The target was a SnoaL-like domain-containing protein from Cyanobacteriota.

Target sequence: MLSSQSSKSVDDLGDFTIEGISEATILQYFQSLNAGDFDATAALFAEDGVMHPPFESEIVGRDAIATYLKQEAQDIKAYPRQGIAETLENGEIQFQVTGKAQTSWCGVNVLWQFILNQQKQILYIKIKLLASPQELLNLRR

Starting minibinder sequence: NIKEELEAKLNYELFETYRVLNKFVREVAESTKDEEIIEKAEKLRDKILQSLIDIMDSILELFD

A model of the two together, with the target as the first chain:
Amino acid sequence: MLSSQSSKSVDDLGDFTIEGISEATILQYFQSLNAGDFDATAALFAEDGVMHPPFESEIVGRDAIATYLKQEAQDIKAYPRQGIAETLENGEIQFQVTGKAQTSWCGVNVLWQFILNQQKQILYIKIKLLASPQELLNLRR
Amino acid sequence: NIKEELEAKLNYELFETYRVLNKFVREVAESTKDEEIIEKAEKLRDKILQSLIDIMDSILELFD
Repeated sequence: MLSSQSSKSVDDLGDFTIEGISEATILQYFQSLNAGDFDATAALFAEDGVMHPPFESEIVGRDAIATYLKQEAQDIKAYPRQGIAETLENGEIQFQVTGKAQTSWCGVNVLWQFILNQQKQILYIKIKLLASPQELLNLRR
Repeated sequence: NIKEELEAKLNYELFETYRVLNKFVREVAESTKDEEIIEKAEKLRDKILQSLIDIMDSILELFD
């Protein structure tokens, strides 16, 4: 399979697509995270990009983000389902993505809020755990 | 329905507890090199999580 060999991971194609999201940076974030390639995940961030995980303080910079993911994300798989994108006045792009995260112990509903710069690097991500299925349905604003 | 709403809330709380207990185990591992103590902390975390899951399942059964 030529260049579409990766898109021809056909078994996962329908499950991996995120309805409403075509931005490669967002797709690569989840792909690398789920593959356990946390250096690749962190590389998607701007040099001073910020990750705000649930129940934690903000983490600044690629090295700190990679270190955090290696410590905390080994047992986590993200299953994003759908999202929306909005270009802001300053050219940054905001994404709101919903779905589930699963550990060996439990699964939880998640909202991922991304902000990308014009170079399509992640400036900021907030990972918000949702306590209500209704929050997933109402994320259209 | 009420069962789905309750399940989502219980899973939220379980995930929060999971994160807190993992932080506790990490702090133990940072404070000692005794592998037996670290293993005991990990087993305690697992026992607490399993107990919580069993309780959650019992609660959810009330809302068949």

All structures and effects on binding described here were computationally predicted, not measured.

## Variant 1: N11T and L49F

Binder N11, on helix 1, grazed target G107 and V108, while L49, on helix 2, lay against target W105. The double mutant was predicted to bind worse, so the starting design remained the template, the best design so far and the basis for further mutation. The variant could not be placed reliably on the target. Phenylalanine may have crowded W105, but its effect could not be separated from that of the threonine.

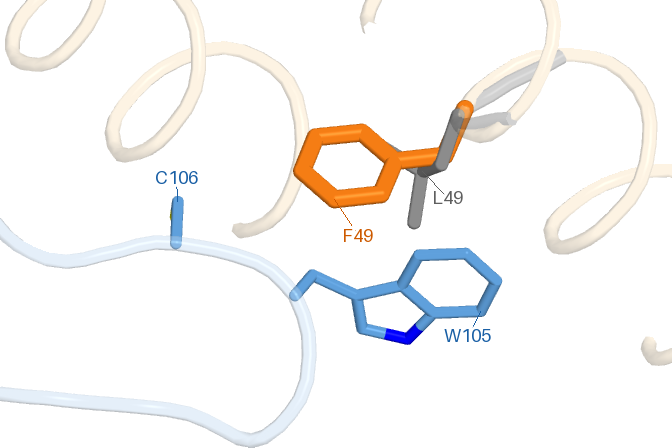
L49F overlaid on the template's pose near target W105 and C106, with the old side chain in gray, the new one in orange and target residues in blue. Each close-up shows one of several predicted models, with close polar atoms joined by dashes; the text counts only contacts that most of the models share.

## Variant 2: E5Q

E5, near the start of binder helix 1, made only glancing contact with target A131, P133 and Q134. Its replacement by glutamine was predicted to be neutral and was not retained. Q5 still brushed target Q134. Elsewhere, binder R26 gained contact with target Q71, and binder A8 lost contact with target P133. The negative charge at this peripheral site apparently mattered little.

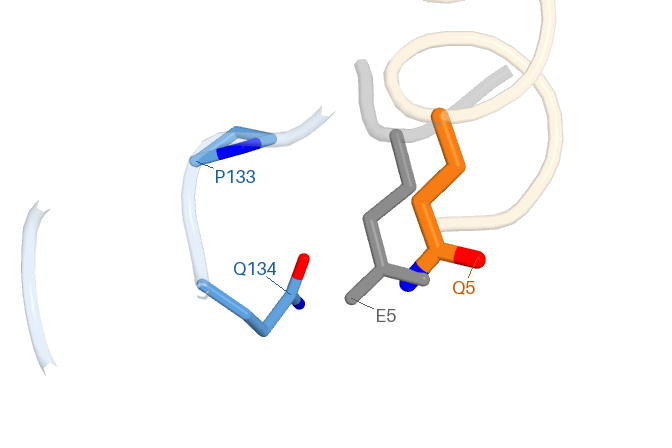
E5Q beside target P133 and Q134.

## Variant 3: Y18Q and D57N

On binder helix 1, Y18 hydrogen-bonded to target D75 and rested against T103 and W105, whereas D57 on helix 2 had no consistent target partner. The modelled interface improved, and this variant became the template. Q18 stayed against target T103 and now hydrogen-bonded to it, while N57 remained unengaged. A flexible amide may have suited the threonine hydroxyl better than a bulky ring did, although removing the charge at position 57 could also have contributed.

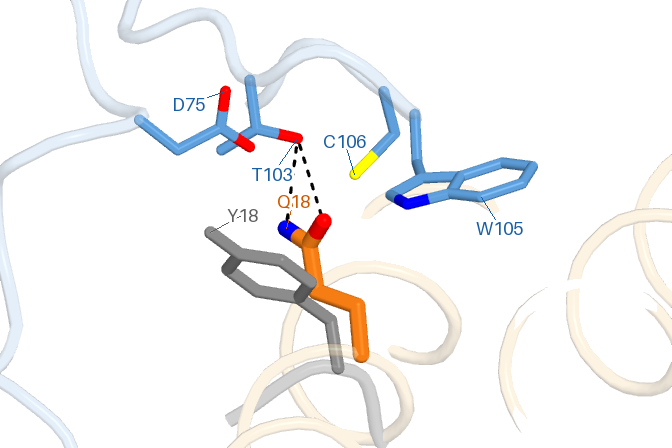
Y18Q with target D75, T103, W105 and C106.

## Variant 4: E5I and L49W

Binder E5, at the fringe of target A131, P133 and Q134, became isoleucine, and L49, in contact with target W105, became tryptophan. Together the mutations were predicted to be strongly deleterious, and both were discarded. No dependable binding mode emerged. As in variant 1, an aromatic residue at position 49 may have been too large beside W105, but a hydrophobic residue at the peripheral position 5 could also have been responsible.

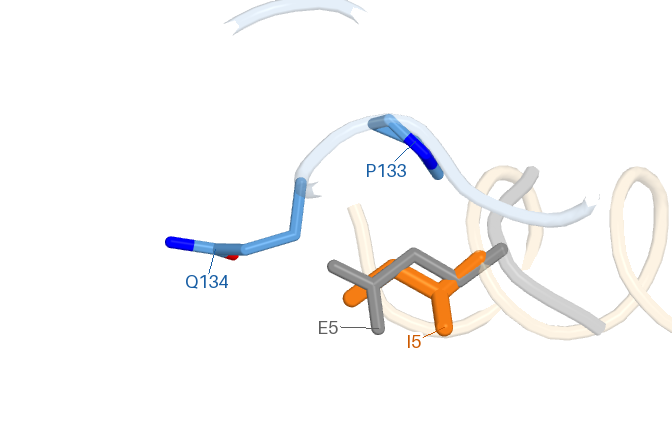
E5I beside target P133 and Q134.

## Variant 5: Q18T

Threonine replaced binder Q18, which contacted and hydrogen-bonded to target T103. The variant was predicted to bind worse, and the template was kept. Its position on the target was uncertain, so new contacts could not be assigned. Threonine is polar but shorter than glutamine and less favorable in a helix, and it may have failed to reach T103.

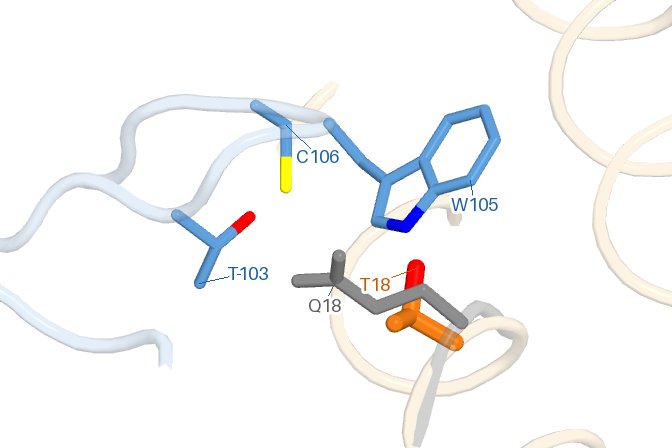
Q18T with target T103, W105 and C106.

## Variant 6: Q18M

Binder Q18, the hydrogen-bonding partner of target T103, was next changed to methionine. The modelled interface deteriorated sharply, and glutamine stayed. The complex had no well-defined arrangement. Methionine has similar reach but lacks the amide. Since tyrosine, glutamine and threonine can all donate hydrogen bonds, the series suggested a need for a polar group on a sufficiently long side chain.

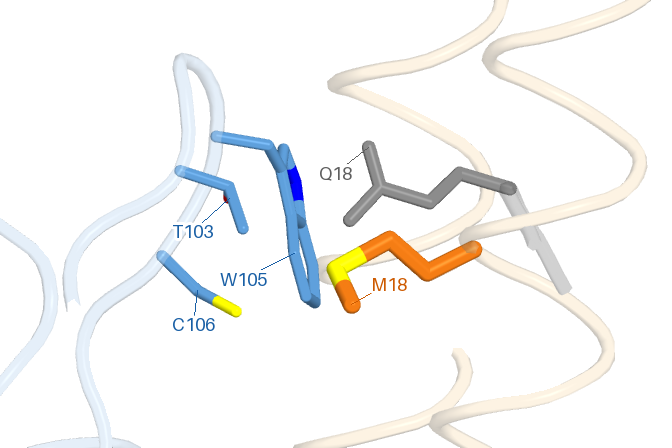
Q18M with target T103, W105 and C106.

## Variant 7: Y12F

Y12, on binder helix 1, sat against target F55, L129 and A131, and the mutation removed only its hydroxyl. This variant was predicted to bind much worse and was dropped. It could not be positioned with confidence. The template's contacts did not explain so large an effect, as they included no hydrogen bond from that hydroxyl to the target.

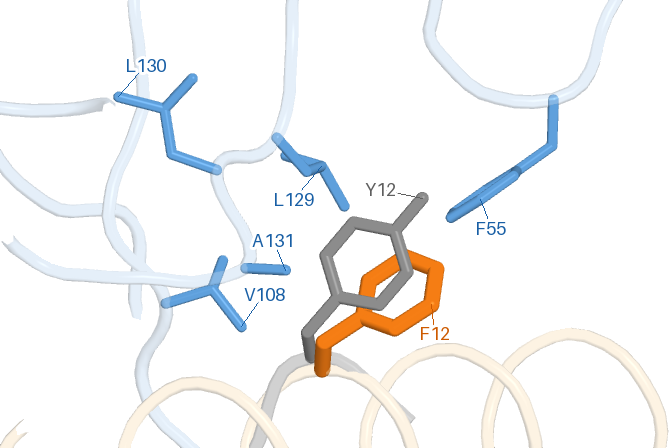
Y12F overlaid on the template's pose among target F55, V108, L129, L130 and A131.

## Variant 8: F15V

The ring of F15, on binder helix 1, covered a largely nonpolar patch formed by target T103, C106, V108 and L129. Valine was predicted to be highly deleterious, leaving the template unchanged. No reliable complex was obtained. Although hydrophobic, valine was probably too small to span the surface that the ring had buried.

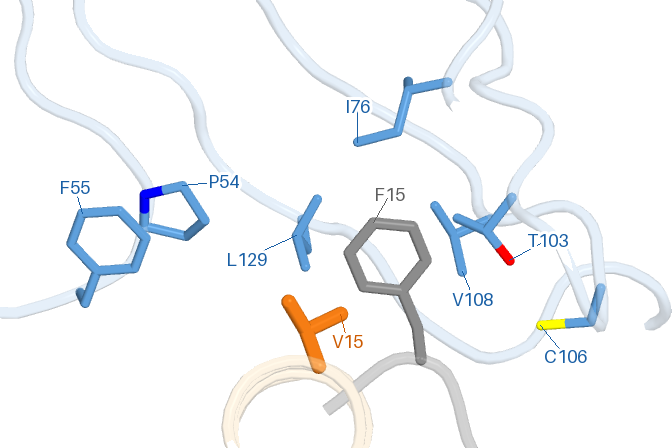
F15V amid target residues including T103, C106, V108 and L129.

## Variant 9: L14F

L14, which touched target C106 from binder helix 1, was enlarged to phenylalanine. A marked deterioration of the modelled interface followed, and the mutation was rejected. The binder's placement became uncertain. There may have been too little room beside C106 for a rigid aromatic ring.

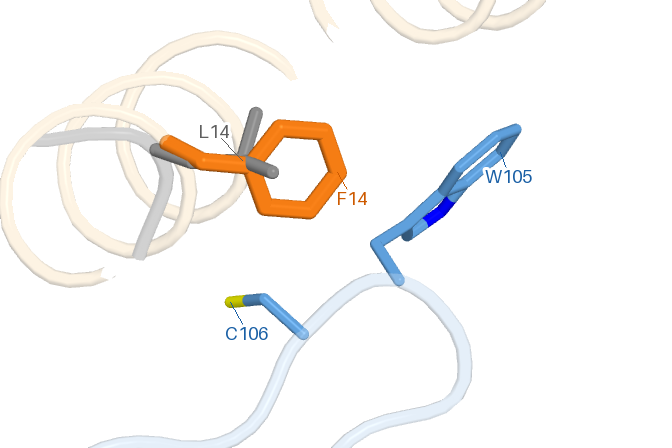
L14F overlaid on the template's pose near target W105 and C106.

## Variant 10: N11H and E16Q

Both sites lay on binder helix 1, where N11 skimmed target C106, G107 and V108, and E16 leaned on target F55. The pair was predicted to bind far worse and was not carried forward. No trustworthy contacts could be assigned. Histidine may have been too bulky so near the target strand, or the charge of E16 may have mattered; neither mutation was tested alone.

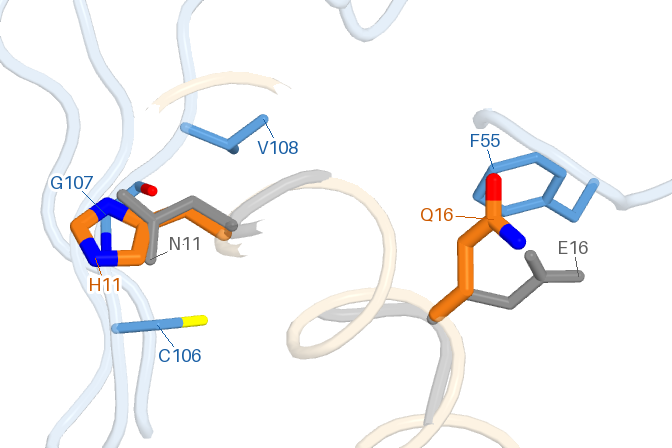
N11H and E16Q with target F55, C106, G107 and V108.

## Variant 11: Q50V

Q50, on binder helix 2, only just reached target W105. Substituting valine was predicted to be deleterious, so glutamine was retained. V50 did settle against W105, and the contacts therefore did not account for the result. Valine's low helix propensity may have outweighed the added packing.

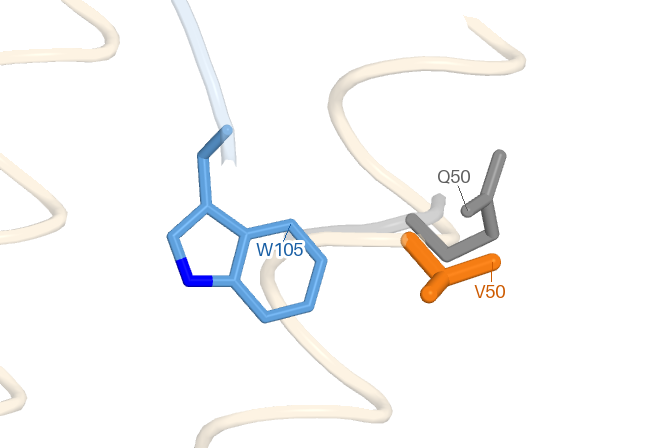
Q50V beside target W105.

## Variant 12: R19M

In the template, R19 on binder helix 1 lay against target F55 and formed a salt bridge with target E56. With methionine there, the design was predicted to bind better and became the new template. M19 kept the F55 contact without the salt bridge, and binder Q18 gained a hydrogen bond to target D75. A flexible nonpolar chain may have covered the aromatic ring without the cost of partly burying a charge, and the new Q18 bond may also have helped.

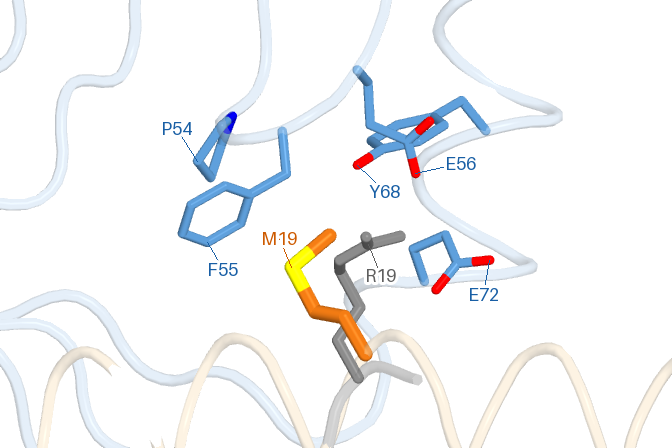
R19M with target P54, F55, E56, Y68 and E72.

## Variant 13: I53V and M56K

On binder helix 2, I53 abutted target W105, while M56 made no lasting contact with the target. The modelled interface improved, and both mutations entered the template. V53 and K56 each touched W105 only lightly, but binder Q50 now pressed against it, and binder N11 gained a hydrogen bond to the backbone of target G107. The binder may have settled slightly differently around the tryptophan, although neither mutation could be credited individually.

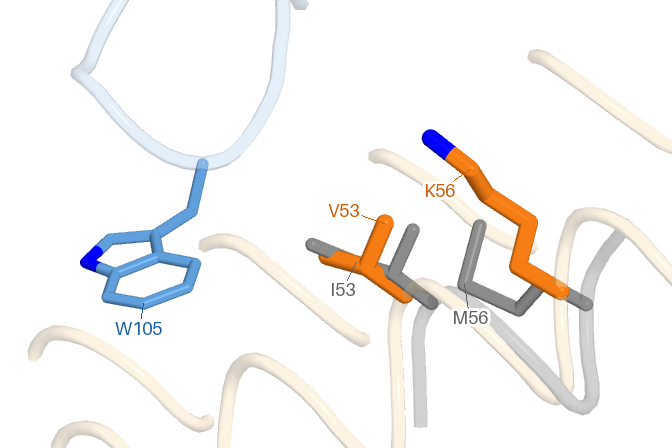
I53V and M56K beside target W105.

## Variant 14: F15D

Aspartate was introduced in place of binder F15, which contacted target T103, C106, V108 and L129. The variant was predicted to bind far worse and was set aside. It adopted no reliable orientation on the target. As with valine, loss of the ring probably left the patch uncovered, here with the added cost of a charge facing nonpolar side chains.

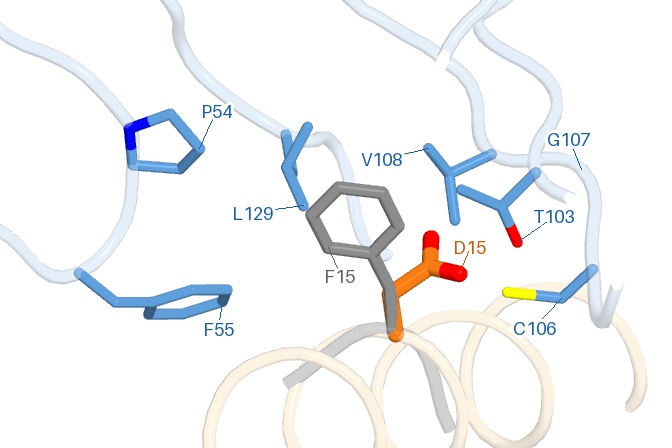
F15D overlaid on the template's pose, with target residues including T103, C106, V108 and L129.

## Variant 15: L14I

Binder L14, resting on target C106, was exchanged for its isomer isoleucine. This mutation was predicted to be beneficial and was incorporated into the template. I14 preserved the C106 contact, binder V53 engaged target W105 more fully, and the backbone hydrogen bond between binder K9 and target A131 was lost. Taken with L14F, this suggested that the site suited a medium-sized aliphatic residue, with the position of the branch refining the fit.

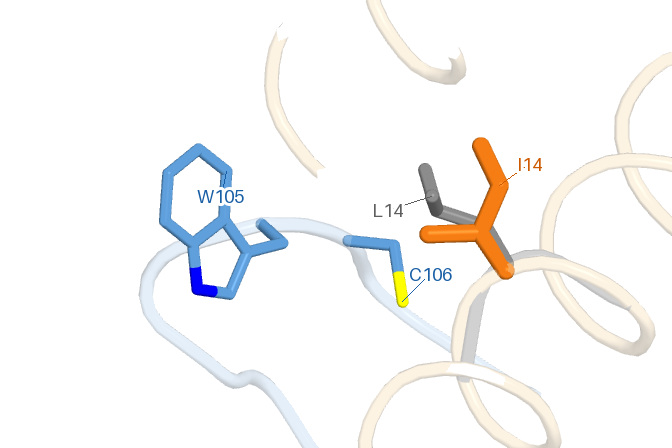
L14I near target W105 and C106.

## Variant 16: N11T

Binder N11 now lay against target C106 and G107 and hydrogen-bonded to the G107 backbone. When it alone was changed to threonine, the modelled interface deteriorated, and asparagine was kept. T11 maintained the hydrogen bond but lost the packing, so its branched side chain probably fitted the strand less closely. The same mutation may have contributed to the outcome of variant 1, although the template differed.

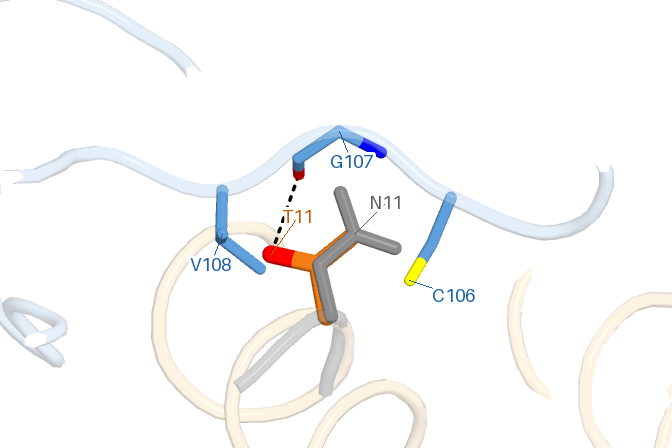
N11T with target C106, G107 and V108.

## Variant 17: K9A

K9, on binder helix 1, had only marginal contact with target A131 in this template. Truncation to alanine was predicted to be neutral and was not adopted. A9 restored the backbone-to-backbone hydrogen bond with A131, suggesting that neither this bond nor the lysine side chain was decisive.

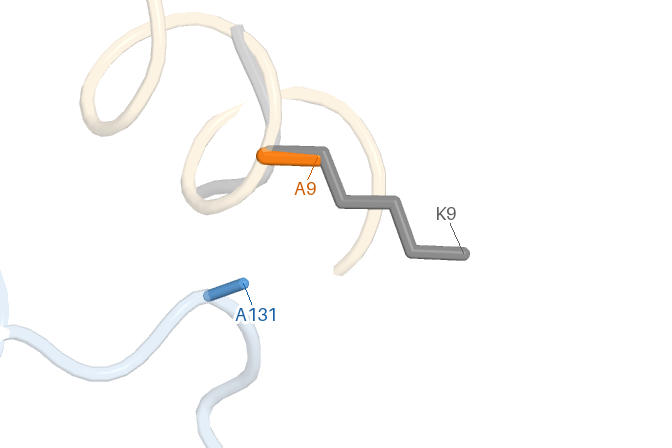
K9A beside target A131.

## Final design and interface preferences

The best design was variant 15, which carried L14I, Y18Q, R19M, I53V, M56K and D57N. It was predicted to bind far better than the starting design, and its interface was modelled with confidence.

Final sequence: NIKEELEAKLNYEIFETQMVLNKFVREVAESTKDEEIIEKAEKLRDKILQSLVDIKNSILELFD

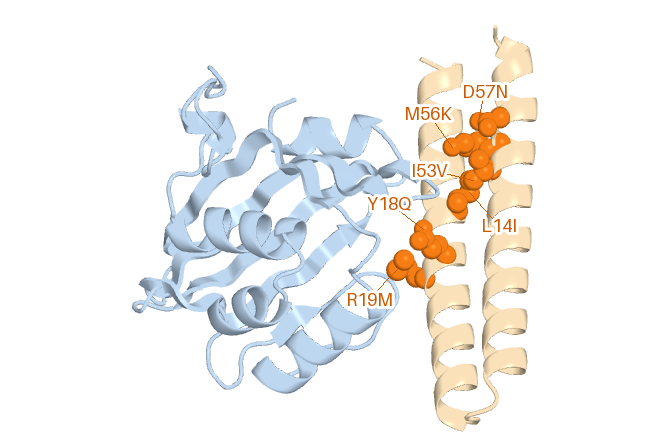
The final complex, with the target in pale blue, the binder in pale orange and the side chains that differ from the start as orange spheres.

The predictions favored a binder whose helix 1 carried most of the interface. At its center were aromatic residues: F15 over target T103, C106, V108 and L129, and Y12, with its hydroxyl intact, against target F55 and L129 to A131. Beside them, isoleucine was preferred at position 14 against target C106, and methionine at position 19 against target F55, even at the expense of a salt bridge. Amides suited the polar sites, with N11 reaching the backbone of target G107 and Q18 reaching target D75 and T103. Toward the edges, binder E5 hydrogen-bonded to target Q134, and binder R26 formed a salt bridge with target E72. Helix 2 cradled target W105 through D46, L49, Q50 and V53.

The predictions disfavored a small or charged residue at binder position 15, phenylalanine at 12 or 14, a short or nonpolar residue at 18, threonine at 11 and valine at 50. Aromatic residues at 49, as well as E5I, N11H and E16Q, also appeared best avoided, though each was seen only in a double mutant.